# Variants of an antibody Fv against Flavobacterium CsgE

The target is the curli production assembly/transport component CsgE from Flavobacterium.

Target sequence: MRGIITDDTKTKMGKDFYDRYYYKYNDIGINADKIVTIGEEYSFARNTAITVSIDNEVIYEFLARPDDEFLDAVAEESVNATFTYLKEKEKERKYFTQY

Starting Fv, numbered sequentially along each chain: VH: QVQLVQSGAEVKKPGASVKVSCKASGYTFTWYYINWVRQAPGQGLEWMGWIMAFDGDTDYAQKVQGRVTMTADTSTSTAYMDLRSLRSDDTAVYYCARNNLIVVFITMVVWGQGTTVTVSS VL: DIVMTQTPLSLSVTPGQPASISCKSSQSLRFSDRHRLLYWYLQKPGQPPQLLIYEASNRASGVPDRFSGSGSGTDFTLKISRVEAEDVGIYYCMQSRQSPYTFGQGTKVEIK

Predicted complex (target, then binder):
């Protein structure tokens, strides 16, 4: 079962990150029943923080930069963080269900 | 391994200018903000501004607005702070400082060693 | 500008005893439910400042667990559970909630 990735970004840079995250997420074949949300929060006047959330929990966040190499690096790191998070939640669900 | 190495001490007369350099190594220079902070003798820390190395965007403290120019040279991974129309109360140690990569808000984590600027007649 | 007020401005502490430094801001330093933009720095004699605590309560890498930060909104505290000789210096709180970023006046900590 494939997860759903929701785009809640508001800026061009946020959309650029979402697109990179989307391709990397699907490229590695993560198969989960969780919804991933890509969002934005303002940090100060002209700058925004981009967030990756699952179940209303922010699991990865960073201050956006318009550098393509930077966006590629954080997209890859955030997808890896998503995978780690989902593996840990699957282990917890398994143990909980046994009781 | 991440370092910020600043230029040497300067002695200047009132009305002159000073340009302090901050050479970065051990990281991707264009991914980070460089802050400038000064400290007058026996006084606390005063933030002067930041520069985003990628695009040269800046934010200056109002107190130094109009007298300061911060620049970044990506080919040499070096940030500069140019302070003009020097006054005796500009005598201070000037620091550059870099933020962290994965931090939502700008902070000052890696600091240069400081550059003493003395303004006297 | 956000004004940062530290108390006390000076502490003399017997080695091994606790120390506590207060920092009050003129405006809330909360950005969101997850972020409080308050930082603690130590400037040891002859050295540049070094980050101790970020976002009110998180120790920076390599900072001993005898240092802890707490607080909310406008009232923040740095605690040192057992002061050691290497802890001597001037402690500053700093806010990055709004430009210009501002520091407290500093608290000098000495061993007695």
């Amino acid at each position: 079962m494939r997860g759903i990735i929701t785009d809640d970004t508001k800026t061009k840079m946020g959309k650029d990150f979402y697109d990179r995250y989307y391709y990397k997420y699907n490229d590695i074949g993560i198969n989960a029943d969780k919804i991933v949300t890509i969002g934005e929060e303002y940090s100060f006047a002209r700058n925004t923080a981009i967030t990756v959330s699952i179940d209303n929990e922010v699991i990865y966040e960073f201050l956006a930069r318009p550098d393509d190499e930077f966006l590629d690096a954080v997209a890859e790191e955030s997808v890896n963080a998503t995978f780690t998070y989902l593996k840990e939640k699957e282990k917890e669900r398994k143990y909980f269900t046994q009781y | 391994q991440v370092q910020l190495v600043q230029s040497g001490a300067e002695v200047k007369k009132p009305g002159a200018s000073v340009k302090v350099s901050c050479k970065a190594s051990g990281y991707t220079f264009t991914w980070y903000y460089i802050n400038w902070v000064r400290q007058a003798p026996g006084q606390g820390l005063e933030w002067m501004g930041w520069i985003m190395a990628f695009d040269g965007d800046t934010d200056y403290a109002q107190k130094v607005q109009g007298r300061v120019t911060m620049t970044a040279d990506t080919s040499t991974s070096t940030a500069y702070m140019d302070l003009r129309s020097l006054r005796s109360d500009d005598t201070a140690v000037y620091y550059c400082a870099r933020n962290n990569l994965i931090v939502v808000f700008i902070t000052m984590v890696v600091w240069g060693q400081g550059t003493t600027v003395t303004v006297s007649s | 500008d956000i004004v940062m007020t530290q108390t006390p401005l000076s502490l003399s502490v017997t080695p091994g005893q606790p120390a506590s430094i207060s920092c009050k801001s003129s405006q809330s330093l909360r950005f969101s439910d997850r972020h409080r933009l308050l930082y603690w720095y130590l400037q040891k004699p002859g050295q540049p400042p070094q980050l101790l605590i970020y976002e009110a309560s998180n120790r920076a890498s390599g900072v001993p667990d005898r240092f802890s930060g707490s607080g909310s909104g406008t009232d923040f505290t740095l605690k040192i559970s057992r002061v050691e000789a290497e802890d001597v210096g001037i402690y500053y709180c700093m806010q990055s909630r709004q430009s210009p970023y501002t520091f407290g006046q500093g608290t000098k900590v000495e061993i007695k």

All structures and effects on binding described here are computed rather than measured, and may be mistaken.

## Heavy-chain L101F

The heavy-chain change L101F, in CDR-H3, is predicted to leave binding about the same. Leucine rests against target Phe70, and phenylalanine keeps that contact while reaching target Val74. Heavy-chain Thr58 also gains a backbone hydrogen bond to target Arg46. These additions bring no evident advantage, and the starting design remains the parent.

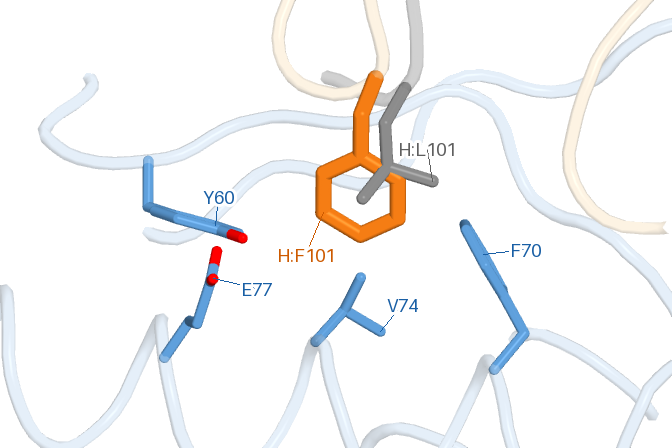
Heavy-chain L101F, with the old side chain in gray, the new one in orange, and target Tyr60, Phe70, Val74 and Glu77 in blue. Throughout, dashed lines are the polar contacts of just the one model drawn; the text follows the consensus of the predictions, so the two can differ.

## Heavy-chain Y33F

Removing a hydroxyl from CDR-H1 through heavy-chain Y33F is predicted to boost binding. Tyrosine hydrogen-bonds to target Asn47 and touches Leu63, whereas phenylalanine lies against target Phe44 and Arg65. Heavy-chain Trp50 gains contact with target Ala45, although heavy-chain Trp31 loses its backbone hydrogen bond to target Arg65. A wholly nonpolar ring may fit better beside target Phe44. This mutant becomes the parent.

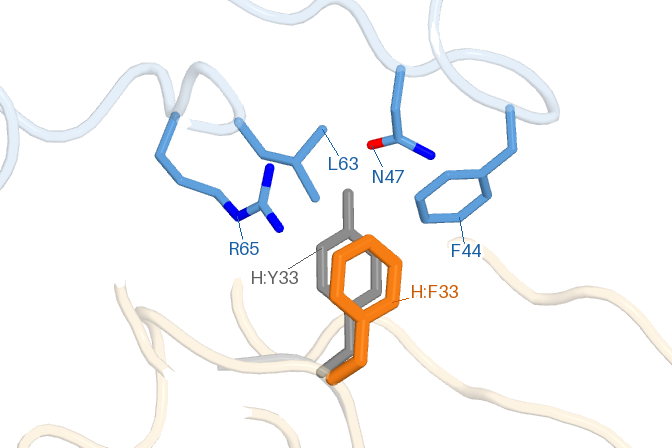
Heavy-chain Y33F with target Phe44, Asn47, Leu63 and Arg65.

## Light-chain F31S

With light-chain F31S, in CDR-L1, predicted binding is essentially unchanged. Phenylalanine touches target Tyr42 and Ser43, while serine finds no lasting partner, and heavy-chain Trp50 loses contact with target Ala45. The ring therefore seems to contribute little. The parent is kept.

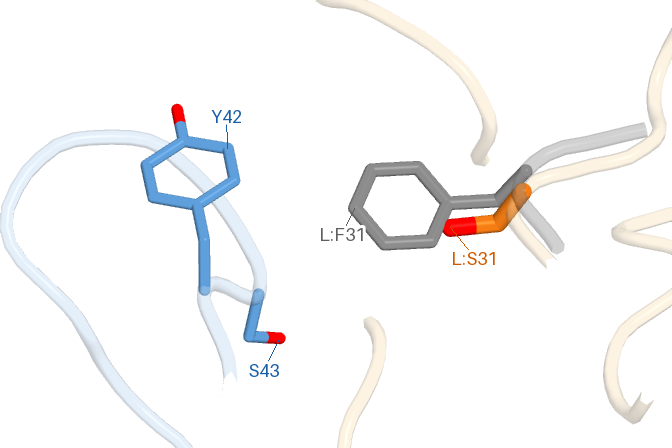
Light-chain F31S with target Tyr42 and Ser43.

## Heavy-chain L101N

The heavy-chain L101N mutant is predicted to bind worse and is set aside. Asparagine still meets target Phe70, but a polar amide is probably a poorer partner for that ring than leucine or phenylalanine. Elsewhere, target Phe44 trades heavy-chain Phe33 and Trp50 for light-chain Phe31 and Leu37, and heavy-chain Val104 loses its backbone hydrogen bond to target Ser43.

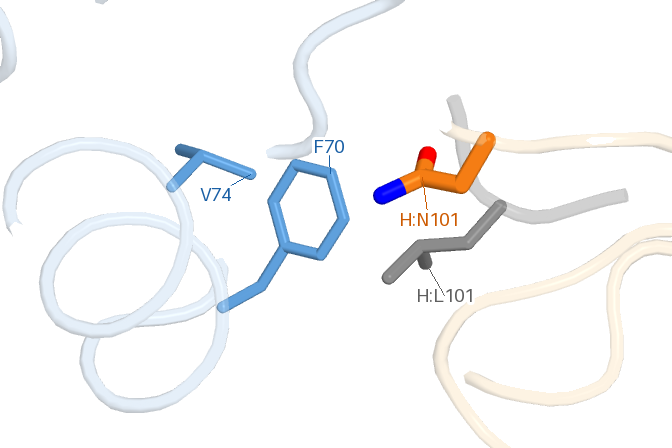
Heavy-chain L101N with target Phe70 and Val74.

## Heavy-chain I102T

Heavy-chain I102T, in CDR-H3, is predicted to make the Fv bind more tightly. Isoleucine only grazes target Tyr60, Glu61 and Phe62, whereas threonine settles against Tyr60. A smaller, more polar side chain may be easier to accommodate here. The new parent carries both Y33F and I102T.

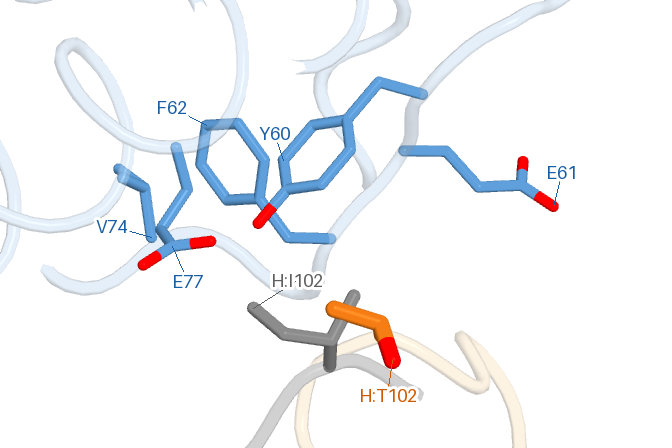
Heavy-chain I102T with target Tyr60, Glu61, Phe62, Val74 and Glu77.

## Light-chain R34E

Reversing a CDR-L1 charge with light-chain R34E is predicted to diminish binding sharply. Arginine forms salt bridges with target Glu41 and Glu61 and leans on Val58. The mutant cannot be placed reliably on the target, so its contacts are unknown, but repulsion between the new glutamate and that acidic pair is a likely cause. The parent keeps arginine.

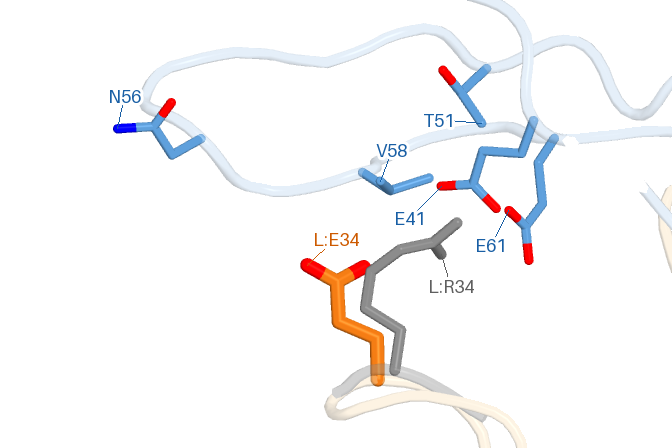
Light-chain R34E with target Glu41, Thr51, Asn56, Val58 and Glu61.

## Heavy-chain V104I and F105E

Together, the heavy-chain changes V104I and F105E give a mutant predicted to bind far more weakly. In CDR-H3, Val104 makes a backbone hydrogen bond to target Ser43 and nestles among Ala49, Glu61, Phe62 and Leu63. Isoleucine retains only target Glu61 and Phe62, and glutamate gives up the contact of heavy-chain Phe105 with target Ser43.

Heavy-chain Leu101 also loses its main-chain hydrogen bond with target Leu63, and heavy-chain Phe33 and Trp50 part from target Phe44. New contacts with target Arg65 and Asp67 do not compensate. The added bulk, the added charge or both could be responsible, and neither change is kept.

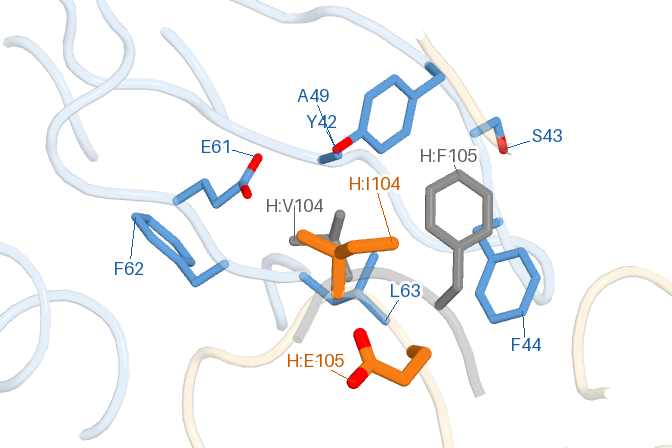
Heavy-chain V104I and F105E with target Tyr42, Ser43, Phe44, Ala49, Glu61, Phe62 and Leu63.

## Heavy-chain W50I

Much worse binding is predicted for heavy-chain W50I, in CDR-H2. Tryptophan covers target Phe44 and Ala45, and with isoleucine no dependable binding arrangement emerges. The smaller, branched side chain probably cannot replace the broad face of the indole, so tryptophan stays.

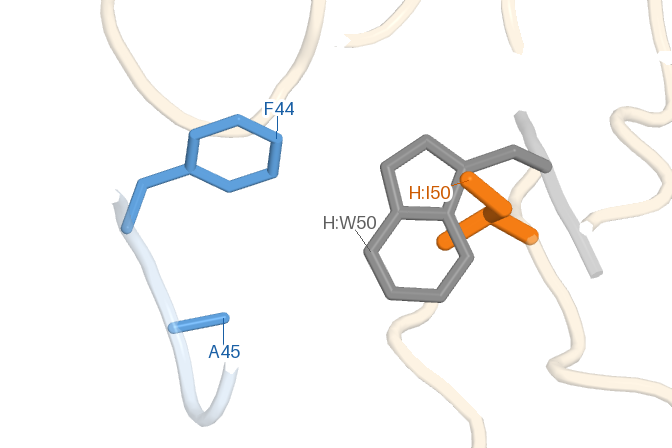
Heavy-chain W50I with target Phe44 and Ala45.

## Heavy-chain V104L

The heavy-chain V104L mutant is predicted to bind much more weakly. Leucine preserves valine's backbone hydrogen bond to target Ser43 and its contacts with target Ala49, Glu61, Phe62 and Leu63, so the contacts do not explain the result. The site may simply be too tight for a larger residue, which would also fit the mutant containing V104I. Valine is retained.

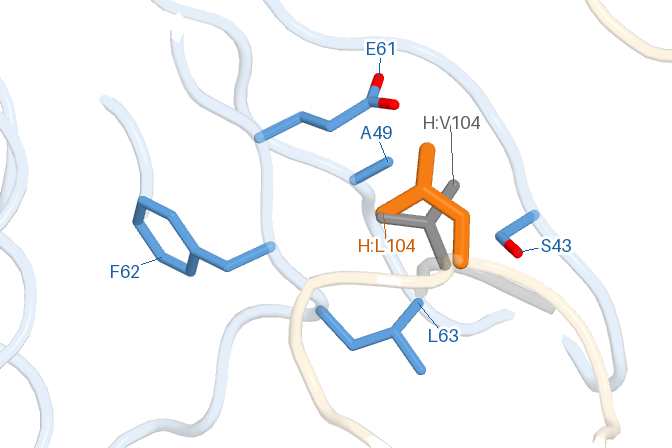
Heavy-chain V104L with target Ser43, Ala49, Glu61, Phe62 and Leu63.

## Light-chain Y101F

In CDR-L3, light-chain Y101F is predicted to diminish binding greatly. Tyrosine only brushes target Phe44, and phenylalanine engages it more fully, but heavy-chain Phe33 loses that same ring. Also lost are the main-chain bond from heavy-chain Leu101 to target Leu63 and the contact of heavy-chain Thr102 with target Tyr60.

In exchange, heavy-chain Phe33 reaches target Leu63, and backbone hydrogen bonds form to target Arg65 and Arg46. The hydroxyl may help position the neighbouring loops, though the contacts do not show how. The parent keeps tyrosine.

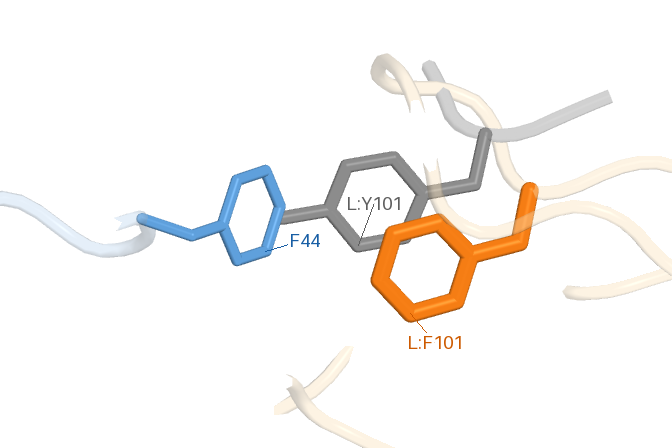
Light-chain Y101F with target Phe44.

## Light-chain R34G

With light-chain R34G, the Fv is predicted to bind far worse, and the change is dropped. Glycine has no side chain to reach target Glu41, Glu61 or Val58, and the modelled complex is uncertain. Because glycine adds no negative charge, losing arginine's interactions may be damaging even without repulsion, although a more flexible loop could also contribute.

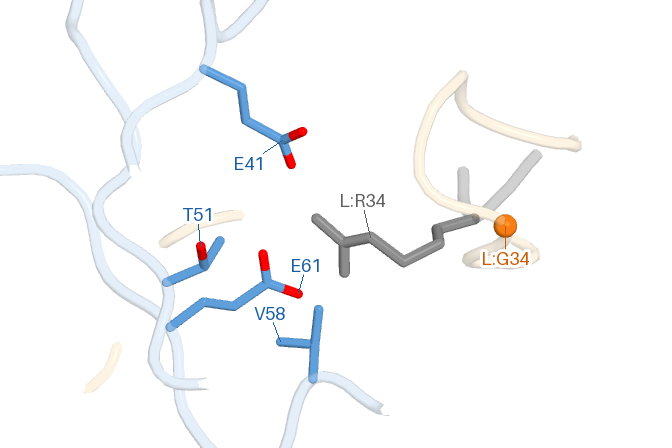
Light-chain R34G with target Glu41, Thr51, Val58 and Glu61.

## Heavy-chain L101K and light-chain F31L

Combining heavy-chain L101K with light-chain F31L is predicted to diminish binding severely. Lysine keeps the contact with target Phe70, adds Val74 and forms a salt bridge with Glu77, but loses the main-chain bond to target Leu63. The light-chain leucine lacks phenylalanine's faint contacts with target Tyr42 and Ser43. Heavy-chain Val104 and Phe105 also release target Ser43, while light-chain His35 gains a hydrogen bond to target Glu61.

The earlier tolerance of light-chain F31S casts suspicion on the lysine, but neither change is tested alone. The parent is unchanged.

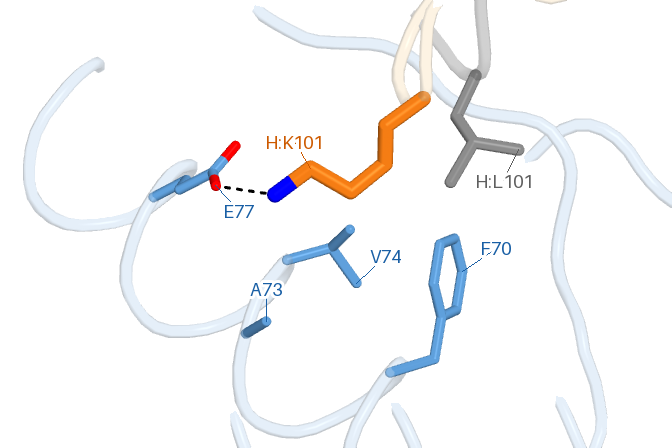
Heavy-chain L101K with target Phe70, Ala73, Val74 and Glu77.

## Heavy-chain T102W and V104K

A mutant carrying heavy-chain T102W and V104K is predicted to bind far worse. In the parent, threonine touches target Tyr60, and valine sits among target Ala49, Glu61, Phe62 and Leu63. The mutant has no trustworthy placement for comparison. A long, charged lysine plausibly fits poorly where even leucine is disfavoured, but the bulky tryptophan may share the blame. Neither is carried forward.

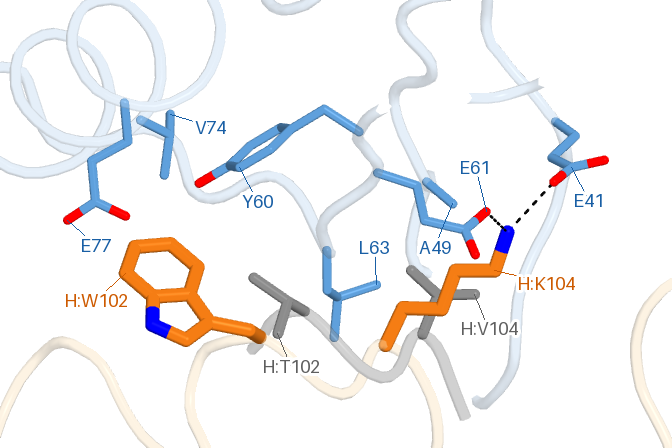
Heavy-chain T102W and V104K with target Glu41, Ala49, Tyr60, Glu61, Leu63, Val74 and Glu77.

## Heavy-chain F105H

Heavy-chain F105H is predicted to make binding much weaker. Histidine touches target Ser43 just as phenylalanine does, so the local contact offers no explanation. Heavy-chain Phe33 gains target Leu63 and light-chain Phe31 gains target Ser43, but heavy-chain Leu101 again loses its main-chain bond to the target. The more polar ring may unsettle CDR-H3, and phenylalanine remains in the parent.

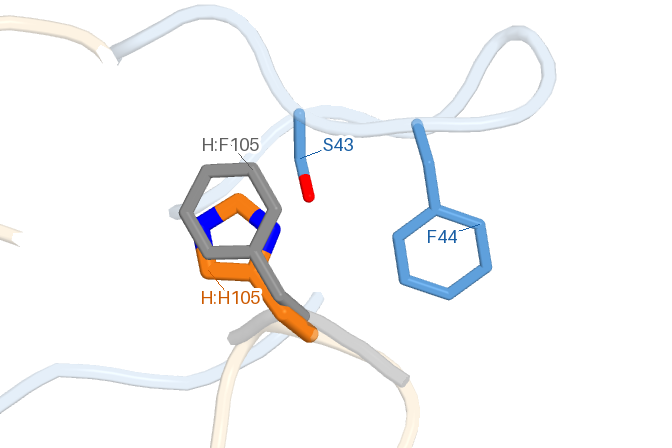
Heavy-chain F105H with target Ser43 and Phe44.

## Heavy-chain M52D and light-chain S32N

Pairing heavy-chain M52D with light-chain S32N is predicted to boost binding. In CDR-H2, methionine merely lies against target Arg65, whereas aspartate forms a salt bridge with it. In CDR-L1, serine has no stable target contact, and asparagine just reaches target Glu41.

Heavy-chain Trp31 gains a backbone hydrogen bond to target Arg65 and contact with Asp67. Target Leu63 gains heavy-chain Phe33 and loses heavy-chain Val104, while heavy-chain Thr102 leaves target Tyr60. The salt bridge is an appealing explanation, but the effects of the two changes cannot be separated. Both are kept.

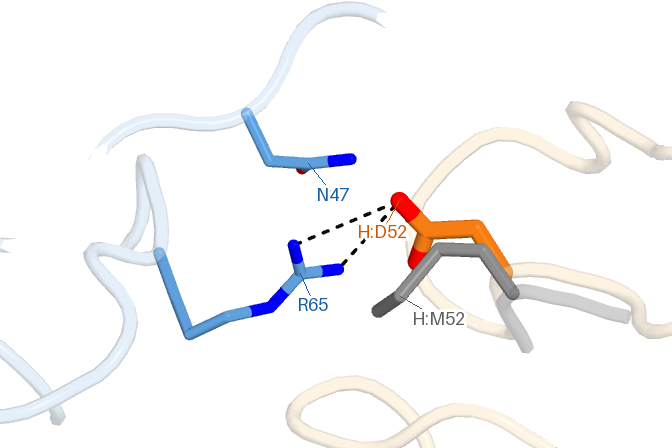
Heavy-chain M52D with target Asn47 and Arg65.

## Heavy-chain Y33F, M52D and I102T with light-chain S32N

The best design overall carries these four changes. It is predicted to bind far better than the starting Fv, and its interface is modelled with confidence.

Final sequence: VH: QVQLVQSGAEVKKPGASVKVSCKASGYTFTWYFINWVRQAPGQGLEWMGWIDAFDGDTDYAQKVQGRVTMTADTSTSTAYMDLRSLRSDDTAVYYCARNNLTVVFITMVVWGQGTTVTVSS VL: DIVMTQTPLSLSVTPGQPASISCKSSQSLRFNDRHRLLYWYLQKPGQPPQLLIYEASNRASGVPDRFSGSGSGTDFTLKISRVEAEDVGIYYCMQSRQSPYTFGQGTKVEIK

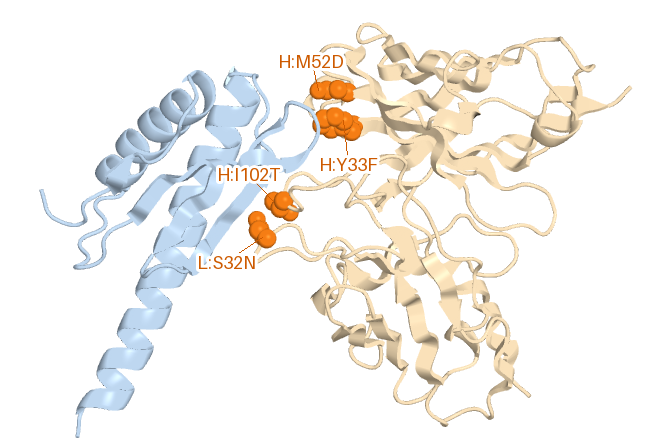
The final complex, with the target in pale blue, the Fv in pale orange and the side chains that differ from the start as orange spheres.

The predictions favor aromatic side chains around target Phe44, with phenylalanine at heavy-chain position 33, tryptophan at heavy-chain 50 and tyrosine at light-chain 101. They also favor complementary charge, most clearly light-chain Arg34 facing target Glu41 and Glu61. Heavy-chain Asp52 and Asp57 pair with target Arg65 and Arg46, and heavy-chain Trp31 meets target Asp67, Glu69 and Phe70, although none of these three binder positions is tested alone.

In the heavy-chain CDR-H3 loop, the preferred residues are a hydrophobic leucine or phenylalanine at 101 against target Phe70, threonine over isoleucine at 102, a compact valine at 104 and phenylalanine at 105. The loop's backbone hydrogen bonds to target Leu63 and Ser43 appear worth preserving.

The predictions argue against polar or charged residues at heavy-chain 101 and 105, extra bulk at heavy-chain 104, and the loss of heavy-chain Trp50, light-chain Arg34 or the hydroxyl of light-chain Tyr101. Even a change that keeps or adds contacts can diminish predicted binding, so each must be judged by its effect on the whole interface.